Mutations in a minibinder against a Bacillales helix-turn-helix transcriptional regulator

The binder covers a long stretch of the target's C-terminal helices, where nonpolar side chains lie among charged ones, together with a patch formed by the N-terminal helix and a nearby loop. The target is a helix-turn-helix transcriptional regulator from Bacillales, possibly a single domain of it, and the binder is a 92-residue design with four helices. All structures and outcomes here are computed predictions, not laboratory measurements.

Target sequence: MLGTRLKALRIKKNLTQKQLAEKINVTNVSVSGYESGNRTPDTDTLQLIADFFEVSTDYLLGRSNHPQLTAEKDLEVDAEVDELMKILEAMPLEERKEMEARILAYAQGLADAKKRK

Starting binder sequence: SNSDSGGLSPETSERLLKIFEELDSESIRRFFEHLLEETAKEQAKTPESKEKIVRELREPALKLADRAVTPEDALNGVKMVMAMVAKAAAAQ

This is the structural model for those sequences.
């Protein structure tokens, strides 16, 4: 979990592994090890990563699915979202399917446009 | 999660995850703008209500897009946008 999230965060900021290593005061080999899952950062390094990317340590460790929330707050938000999504279940099934199809078609169009670049 | 997410089918969720793997940050922002528009269009009672919902929720929706780090984060953001619109539409 940490390795995949760390790599995604680094790429989102357009950083190489070496550039990230410099920002969090570790070696390039250490960043490579963190991202591959071969090495686990110590507590101080984990905190530096969290601070640099402005995410919670719980998110880095996979205890939260929301980048800026603790595990406890994540559970509260997820429960609220689940309750509100039940309102959408009252929508007729065919209308819901049509909305989902339009959303998917748009998303696919964005992906197709990127490939042409 | 094993719950169907209420508003998104498991099939749609899986397809969105694969698409999000291909999108850059700008494309994800544009998708969230479109998602807000489509969800509000489907749930608002009037064109005026739809416009109000879109205007009020645009910044929160884009914040979710900007905070998304992985495809799974983006999918969670989709569910949150749909939930926010449902709440706003119910208040109309």
């Amino acid at each position: 979990m940490l390795g995949t999230r760390l790599k995604a965060l680094r790429i989102k900021k357009n950083l190489t592994q070496k550039q990230l290593a410099e920002k969090i005061n570790v070696t390039n080999v250490s960043v490579s090890g963190y991202e591959s899952g071969n090495r686990t950062p110590d507590t101080d390094t984990l905190q530096l990563i969290a601070d640099f990317f402005e995410v919670s340590t719980d998110y880095l460790l996979g205890r939260s699915n929301h980048p800026q929330l603790t595990a406890e707050k994540d559970l509260e938000v997820d429960a609220e979202v689940d309750e509100l999504m039940k309102i959408l279940e009252a929508m007729p099934l065919e209308e819901r399917k049509e909305m989902e199809a339009r959303i998917l078609a748009y998303a696919q169009g964005l992906a197709d446009a990127k490939k042409r670049k | 999660s094993n719950s169907d997410s209420g508003g998104l089918s498991p099939e749609t969720s899986e397809r969105l995850l694969k698409i999000f793997e291909e999108l850059d940050s700008e494309s994800i922002r544009r998708f969230f703008e479109h998602l807000l528009e489509e969800t509000a269009k489907e749930q608002a009672k009037t064109p005026e209500s739809k416009e109000k919902i879109v205007r009020e929720l645009r910044e929160p929706a884009l914040k979710l897009a900007d905070r998304a780090v992985t495809p799974e984060d983006a999918l969670n953001g989709v569910k949150m946008v749909m939930a926010m619109v449902a709440k706003a539409a119910a208040a109309q």

At the start, binder helices 1 and 2 lie along the target from about M99 to K115. Helix 4 meets target V77 to L88, and the loop before it reaches target A8, L9 and Y59. Each mutant is made from the incumbent, the best design up to that point, and compared with it. Mutated positions always belong to the binder.

The first mutant, T to E at position 70, ranks worse. The loop threonine only grazes target A8 and Y59, whereas the glutamate forms a salt bridge with target R5. Far from this loop, binder T39 gains target M99, but binder E22 loses target A111 and binder E42 loses target M91. A small shift of the whole binder may cost more than the new ion pair returns.

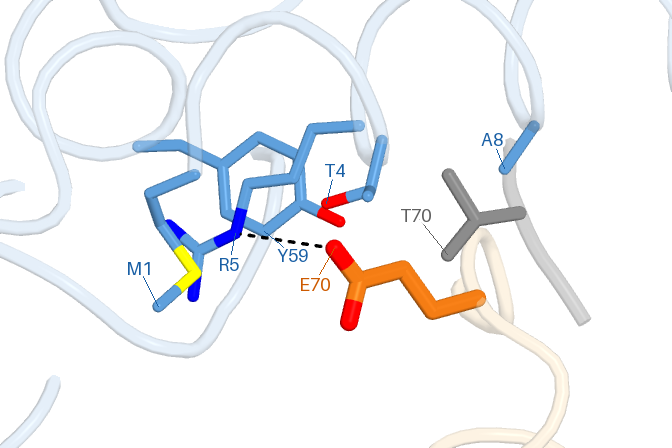
T to E at position 70 near target R5, A8 and Y59, with the old side chain gray, the new one orange and target residues blue. Throughout, dashed lines are the polar contacts of just the one model drawn; the description keeps to bonds found in a majority of the models.

Changing I to E at position 19 is expected to hurt severely. This helix 1 isoleucine rests against target A107 and Q108, and with glutamate the complex cannot be modelled reliably. The likely cause is a charge placed where a nonpolar side chain covers the target helix, with no partner to offset the loss of water.

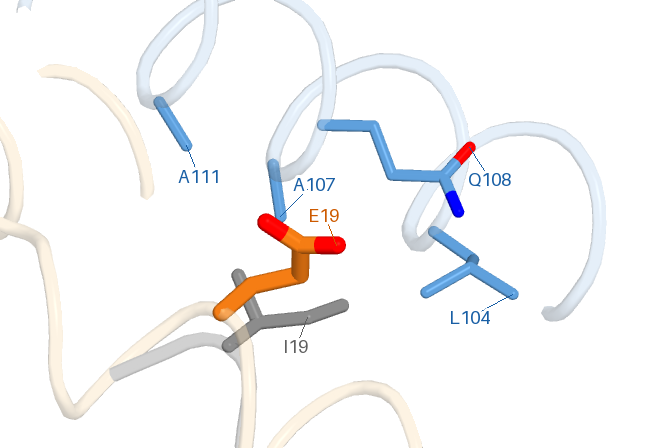
I to E at position 19, with target L104, A107, Q108 and A111.

A mutant combining L to P at position 23, A to F at position 65 and N to M at position 76 ranks far worse. In the incumbent, L23 covers target L110 and A111, while A65 and N76 sit at the margins, by target K12 and by target N65 and H66 respectively. No dependable binding mode emerges. Proline could distort the loop after helix 1, or the larger residues could crowd the interface.

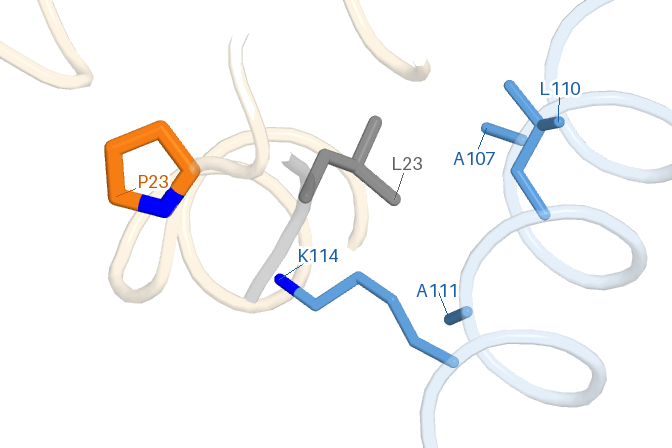
L to P at position 23, with target A107, L110, A111 and K114.

Together, E to V at position 22, F to A at position 31 and K to N at position 79 are expected to hurt badly. They remove a salt bridge to target K115, an aromatic ring against target I103 and A107, and a long side chain against target M85. The binder's placement becomes uncertain. A cavity left by the ring is a plausible cause, though any of the three may contribute.

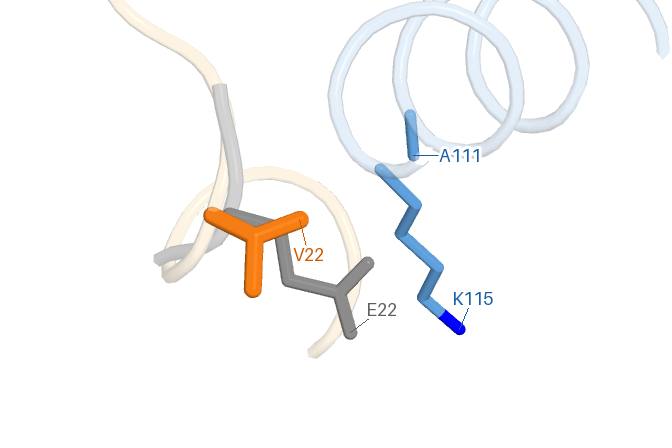
E to V at position 22, with target A111 and K115.

On its own, E to Q at position 22 ranks about the same. Glutamine keeps the contact with target A111 and the backbone hydrogen bond involving target K114, but gives up the salt bridge to K115. Binder G6 also loses its hydrogen bond to target R96. The ion pair appears dispensable, as exposed ones often are. The starting design remains the incumbent.

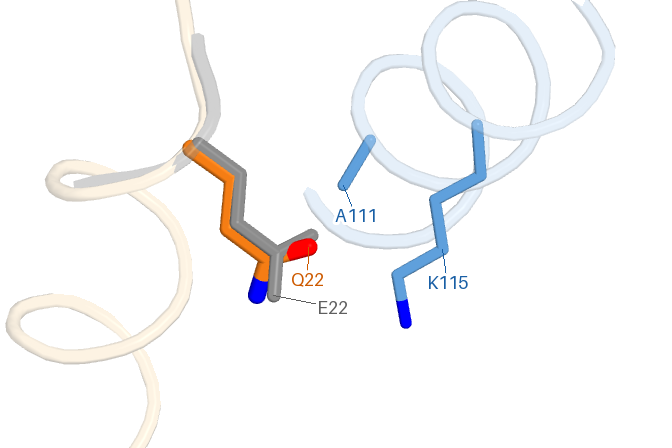
E to Q at position 22, with target A111 and K115.

Replacing R with Q at position 67 ranks better. Both side chains, at the end of helix 3, lean on target Q68. Elsewhere binder M80 gains target H66, and the bond from binder G6 to target R96 is lost. These contacts do not clearly explain the gain, although removing a positive charge near target K12 may contribute. This mutant becomes the incumbent.

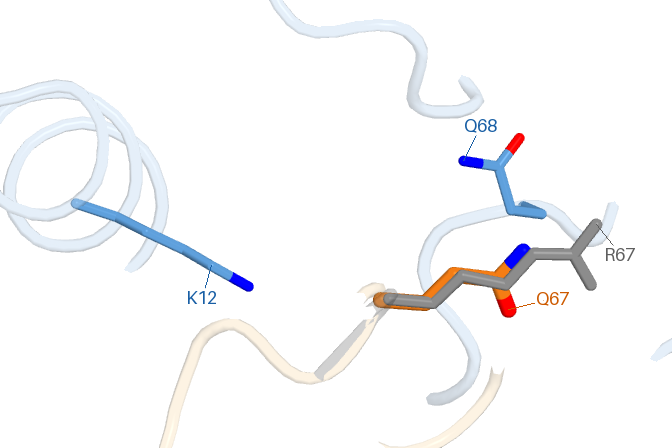
R to Q at position 67, with target K12 and Q68.

With L to D at position 8, S to D at position 9 and E to V at position 38, the design ranks much worse. Binder L8 and S9 had met target E100, the serine through hydrogen bonds, and binder E38 had paired with target R102. The mutant has no trustworthy modelled interface. Two aspartates beside a glutamate should be repelled, and valine cannot replace a salt bridge, but the effects are not separable.

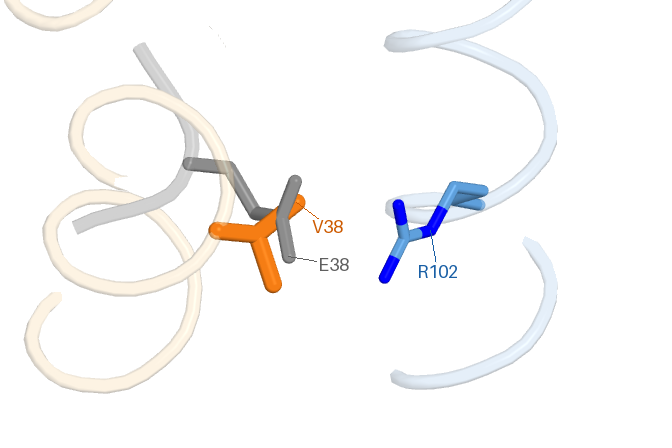
E to V at position 38, with target R102.

The combination of N to A at position 2, E to Q at position 42 and K to I at position 87 is expected to hurt greatly. N2 only brushes target E89. In the incumbent, E42 lies on target M91 and M99 and pairs with R102, while K87 lies on target L84 and pairs with E80. Losing both ion pairs could matter, but the new complex is too uncertain to show this.

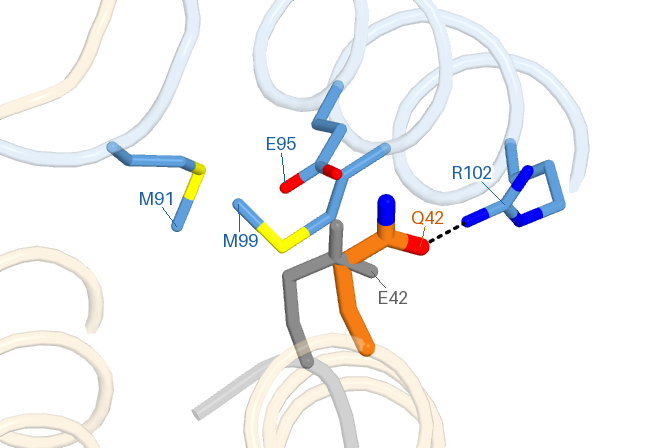
E to Q at position 42, with target M91, E95, M99 and R102.

A mutant carrying E to Q at position 22, E to M at position 42 and A to R at position 83 ranks far below the incumbent. Again no reliable complex is predicted. Q22 alone was neutral earlier, so suspicion falls on the other two. Methionine gives up the pairing with target R102, and arginine brings bulk and charge to a site where alanine fits against target V81 and L84.

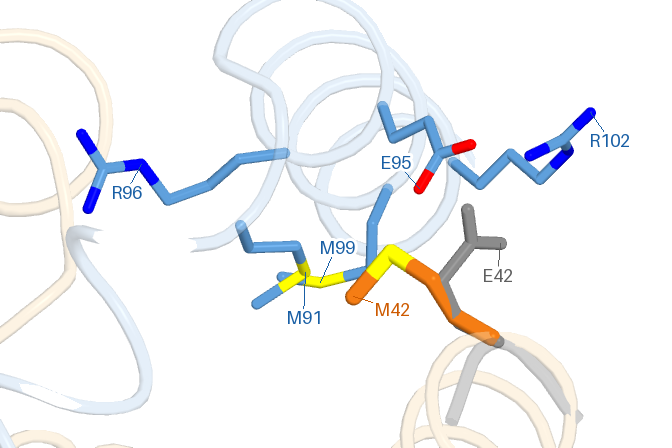
E to M at position 42, with target M91, E95, M99 and R102.

Changing H to E at position 34, M to I at position 82 and A to F at position 83 also ranks far worse. The original residues touch target Y106, target M85 and L88, and target V81 and L84, respectively. The mutant's contacts cannot be assigned with confidence. Phenylalanine may be too large for the alanine's space, though the charge beside Y106 or the branched isoleucine could also be responsible.

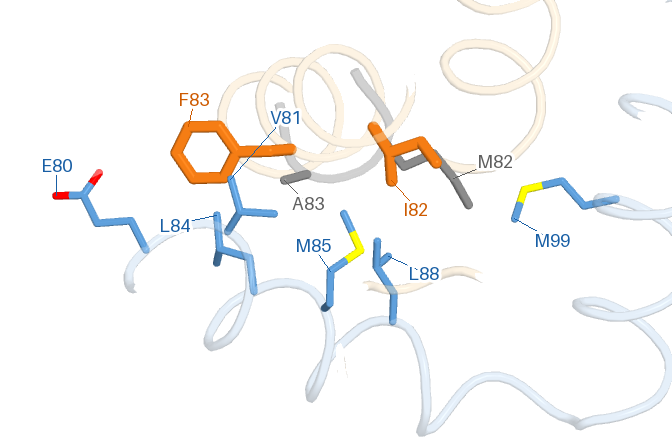
A to F at position 83 and M to I at position 82, with target V81, L84, M85 and L88.

The single mutation A to I at position 86 is expected to hurt. Isoleucine reaches the same target residues as alanine, I87 and L88, while binder Q43 loses target L88 and binder E22 loses target A111. The extra bulk finds no new partner and may wedge helix 4 away from the target.

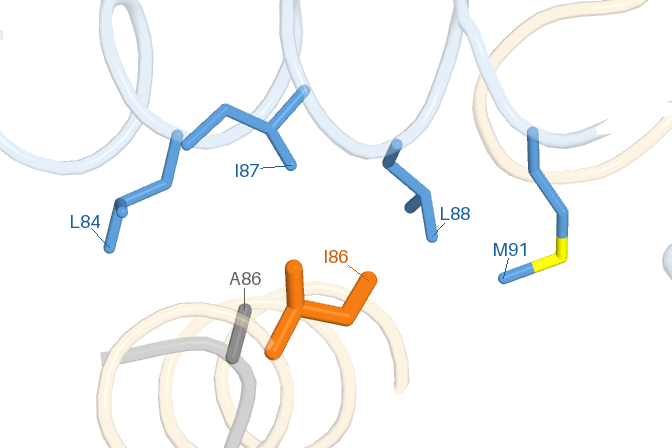
A to I at position 86, with target L84, I87, L88 and M91.

Introducing D to M at position 24, E to Y at position 38 and V to M at position 69 gives a far worse ranking. D24 is marginal to target K114, but E38 pairs with target R102 and V69 nestles among target A8, L9 and Y59. The prediction settles on no convincing arrangement. As with valine at position 38, a salt bridge is removed, but the accompanying mutations again obscure its role.

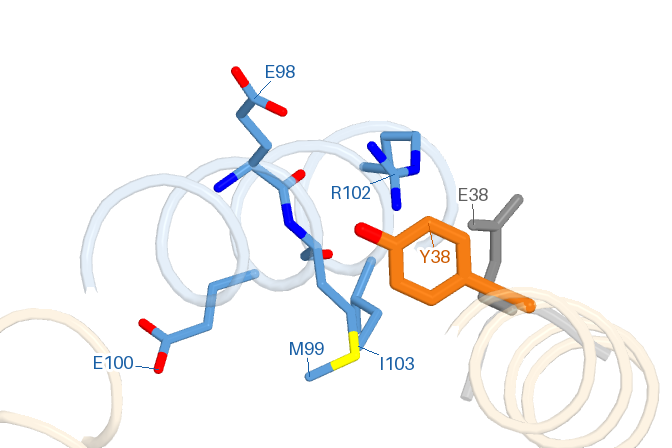
E to Y at position 38, laid onto the earlier design's pose, with target E98, M99, R102 and I103.

The mutant with G to S at position 7, F to W at position 31 and A to G at position 83 is expected to hurt considerably. Position 7 stays peripheral. Tryptophan keeps target I103 and A107, adds Y106 and L110, and hydrogen bonds to the backbone of I103. Glycine, however, leaves target V81 and scarcely reaches L84, and binder E22, M80 and M82 lose some packing. Glycine may loosen helix 4, or the larger ring may displace the binder.

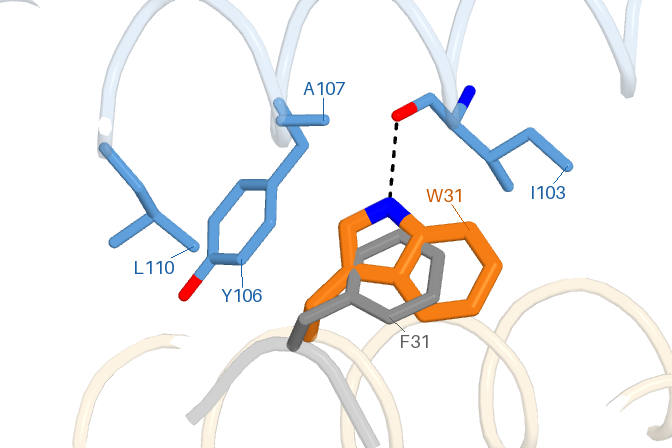
F to W at position 31, with target I103, Y106, A107 and L110.

Combining H to F at position 34, E to R at position 42 and Q to L at position 43 ranks better. Where histidine touched only target Y106, phenylalanine also reaches R102 and I103. Arginine pairs with target E98 and keeps M99, trading the glutamate's unfavorable proximity to E95 for its own to R102. Leucine extends from target L88 to M91. Binder S27 and N76 also gain contacts, with target L110 and N65. Broader nonpolar coverage by helix 2 is a reasonable explanation, though no mutation is isolated. All three are carried forward.

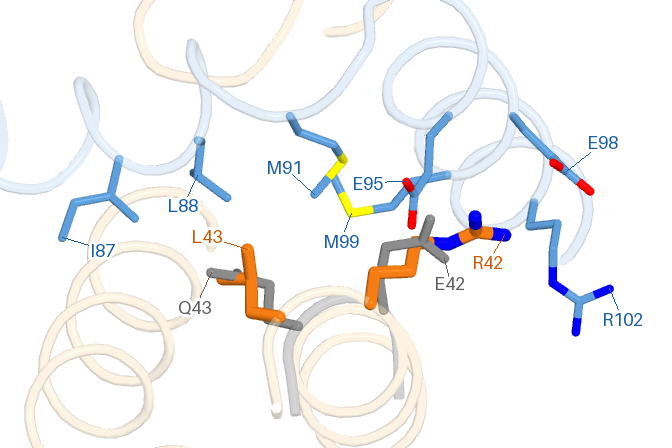
E to R at position 42 and Q to L at position 43, with target L88, M91, E95, E98, M99 and R102.

The set S to E at position 27, M to Q at position 82 and A to L at position 90 is expected to help. Position 27 exchanges its contact with target L110 for a salt bridge to K114. Glutamine retains methionine's contacts with target M85 and L88, and leucine settles on target I87, which alanine hardly reached. Binder K79 gains target V81 and a salt bridge to D82, binder N76 moves its hydrogen bond to target H66, and binder T12 loses target L104. The gain may come from engaging the interface edges, and the whole set enters the incumbent.

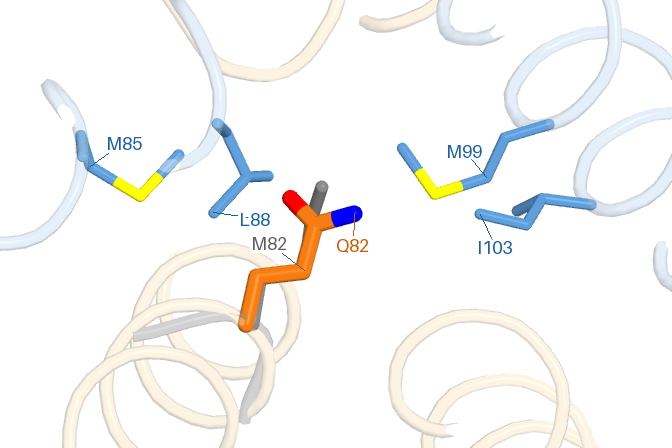
M to Q at position 82, with target M85, L88, M99 and I103.

With L to Y at position 23, D to P at position 24 and K to R at position 87, the ranking is essentially unchanged. Tyrosine keeps target L110 and A111 and adds a hydrogen bond to the backbone of A107. Proline forfeits the salt bridge that D24 now makes with target K114, and arginine preserves the contacts with target E80 and L84. Gain and loss may cancel, and the incumbent stays.

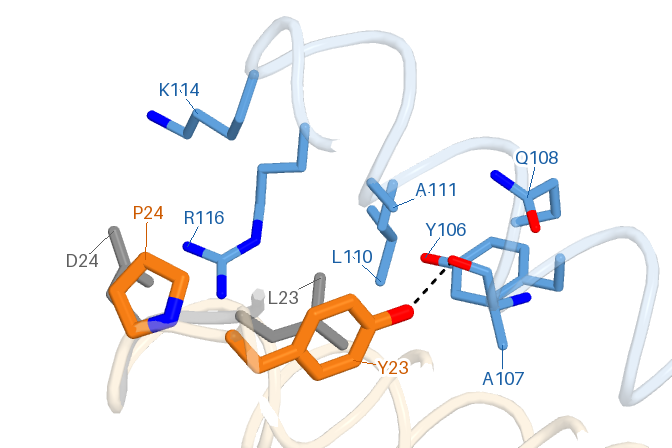
L to Y at position 23 and D to P at position 24, with target A107, L110, A111 and K114.

The best design overall carries E27, F34, R42, L43, Q67, Q82 and L90. It ranks far better than the start, and its interface is predicted with confidence.

Final binder sequence: SNSDSGGLSPETSERLLKIFEELDSEEIRRFFEFLLEETAKRLAKTPESKEKIVRELREPALKLADQAVTPEDALNGVKMVQAMVAKAALAQ

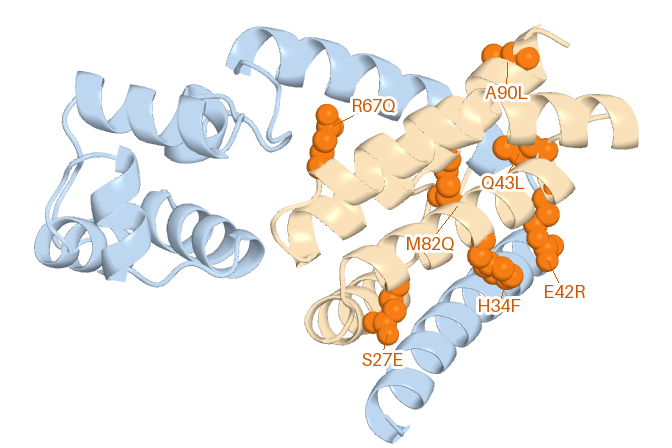
The final complex, with the target pale blue, the binder pale orange and side chains that differ from the start as orange spheres.

The predictions favor nonpolar coverage of the target's C-terminal helices. Binder I19, L23, F31 and F34 cover the stretch from target R102 to A111, with the clearest evidence for a nonpolar residue at position 19, while L43 and L90 cover target I87, L88 and M91. Alanine is favored over isoleucine at position 86, and probably suits position 83, whose replacements all occur in much poorer combination mutants. Around this core, the favored design pairs binder E27 with target K114, E38 with R102, R42 with E98 and K87 with E80. It also keeps S9 by target E100 and V69 against target Y59, and has neutral glutamine at position 67. The predictions argue against charge in the nonpolar core, extra bulk where helix 4 already fits closely, and assuming that an added salt bridge, such as that to target R5, must help.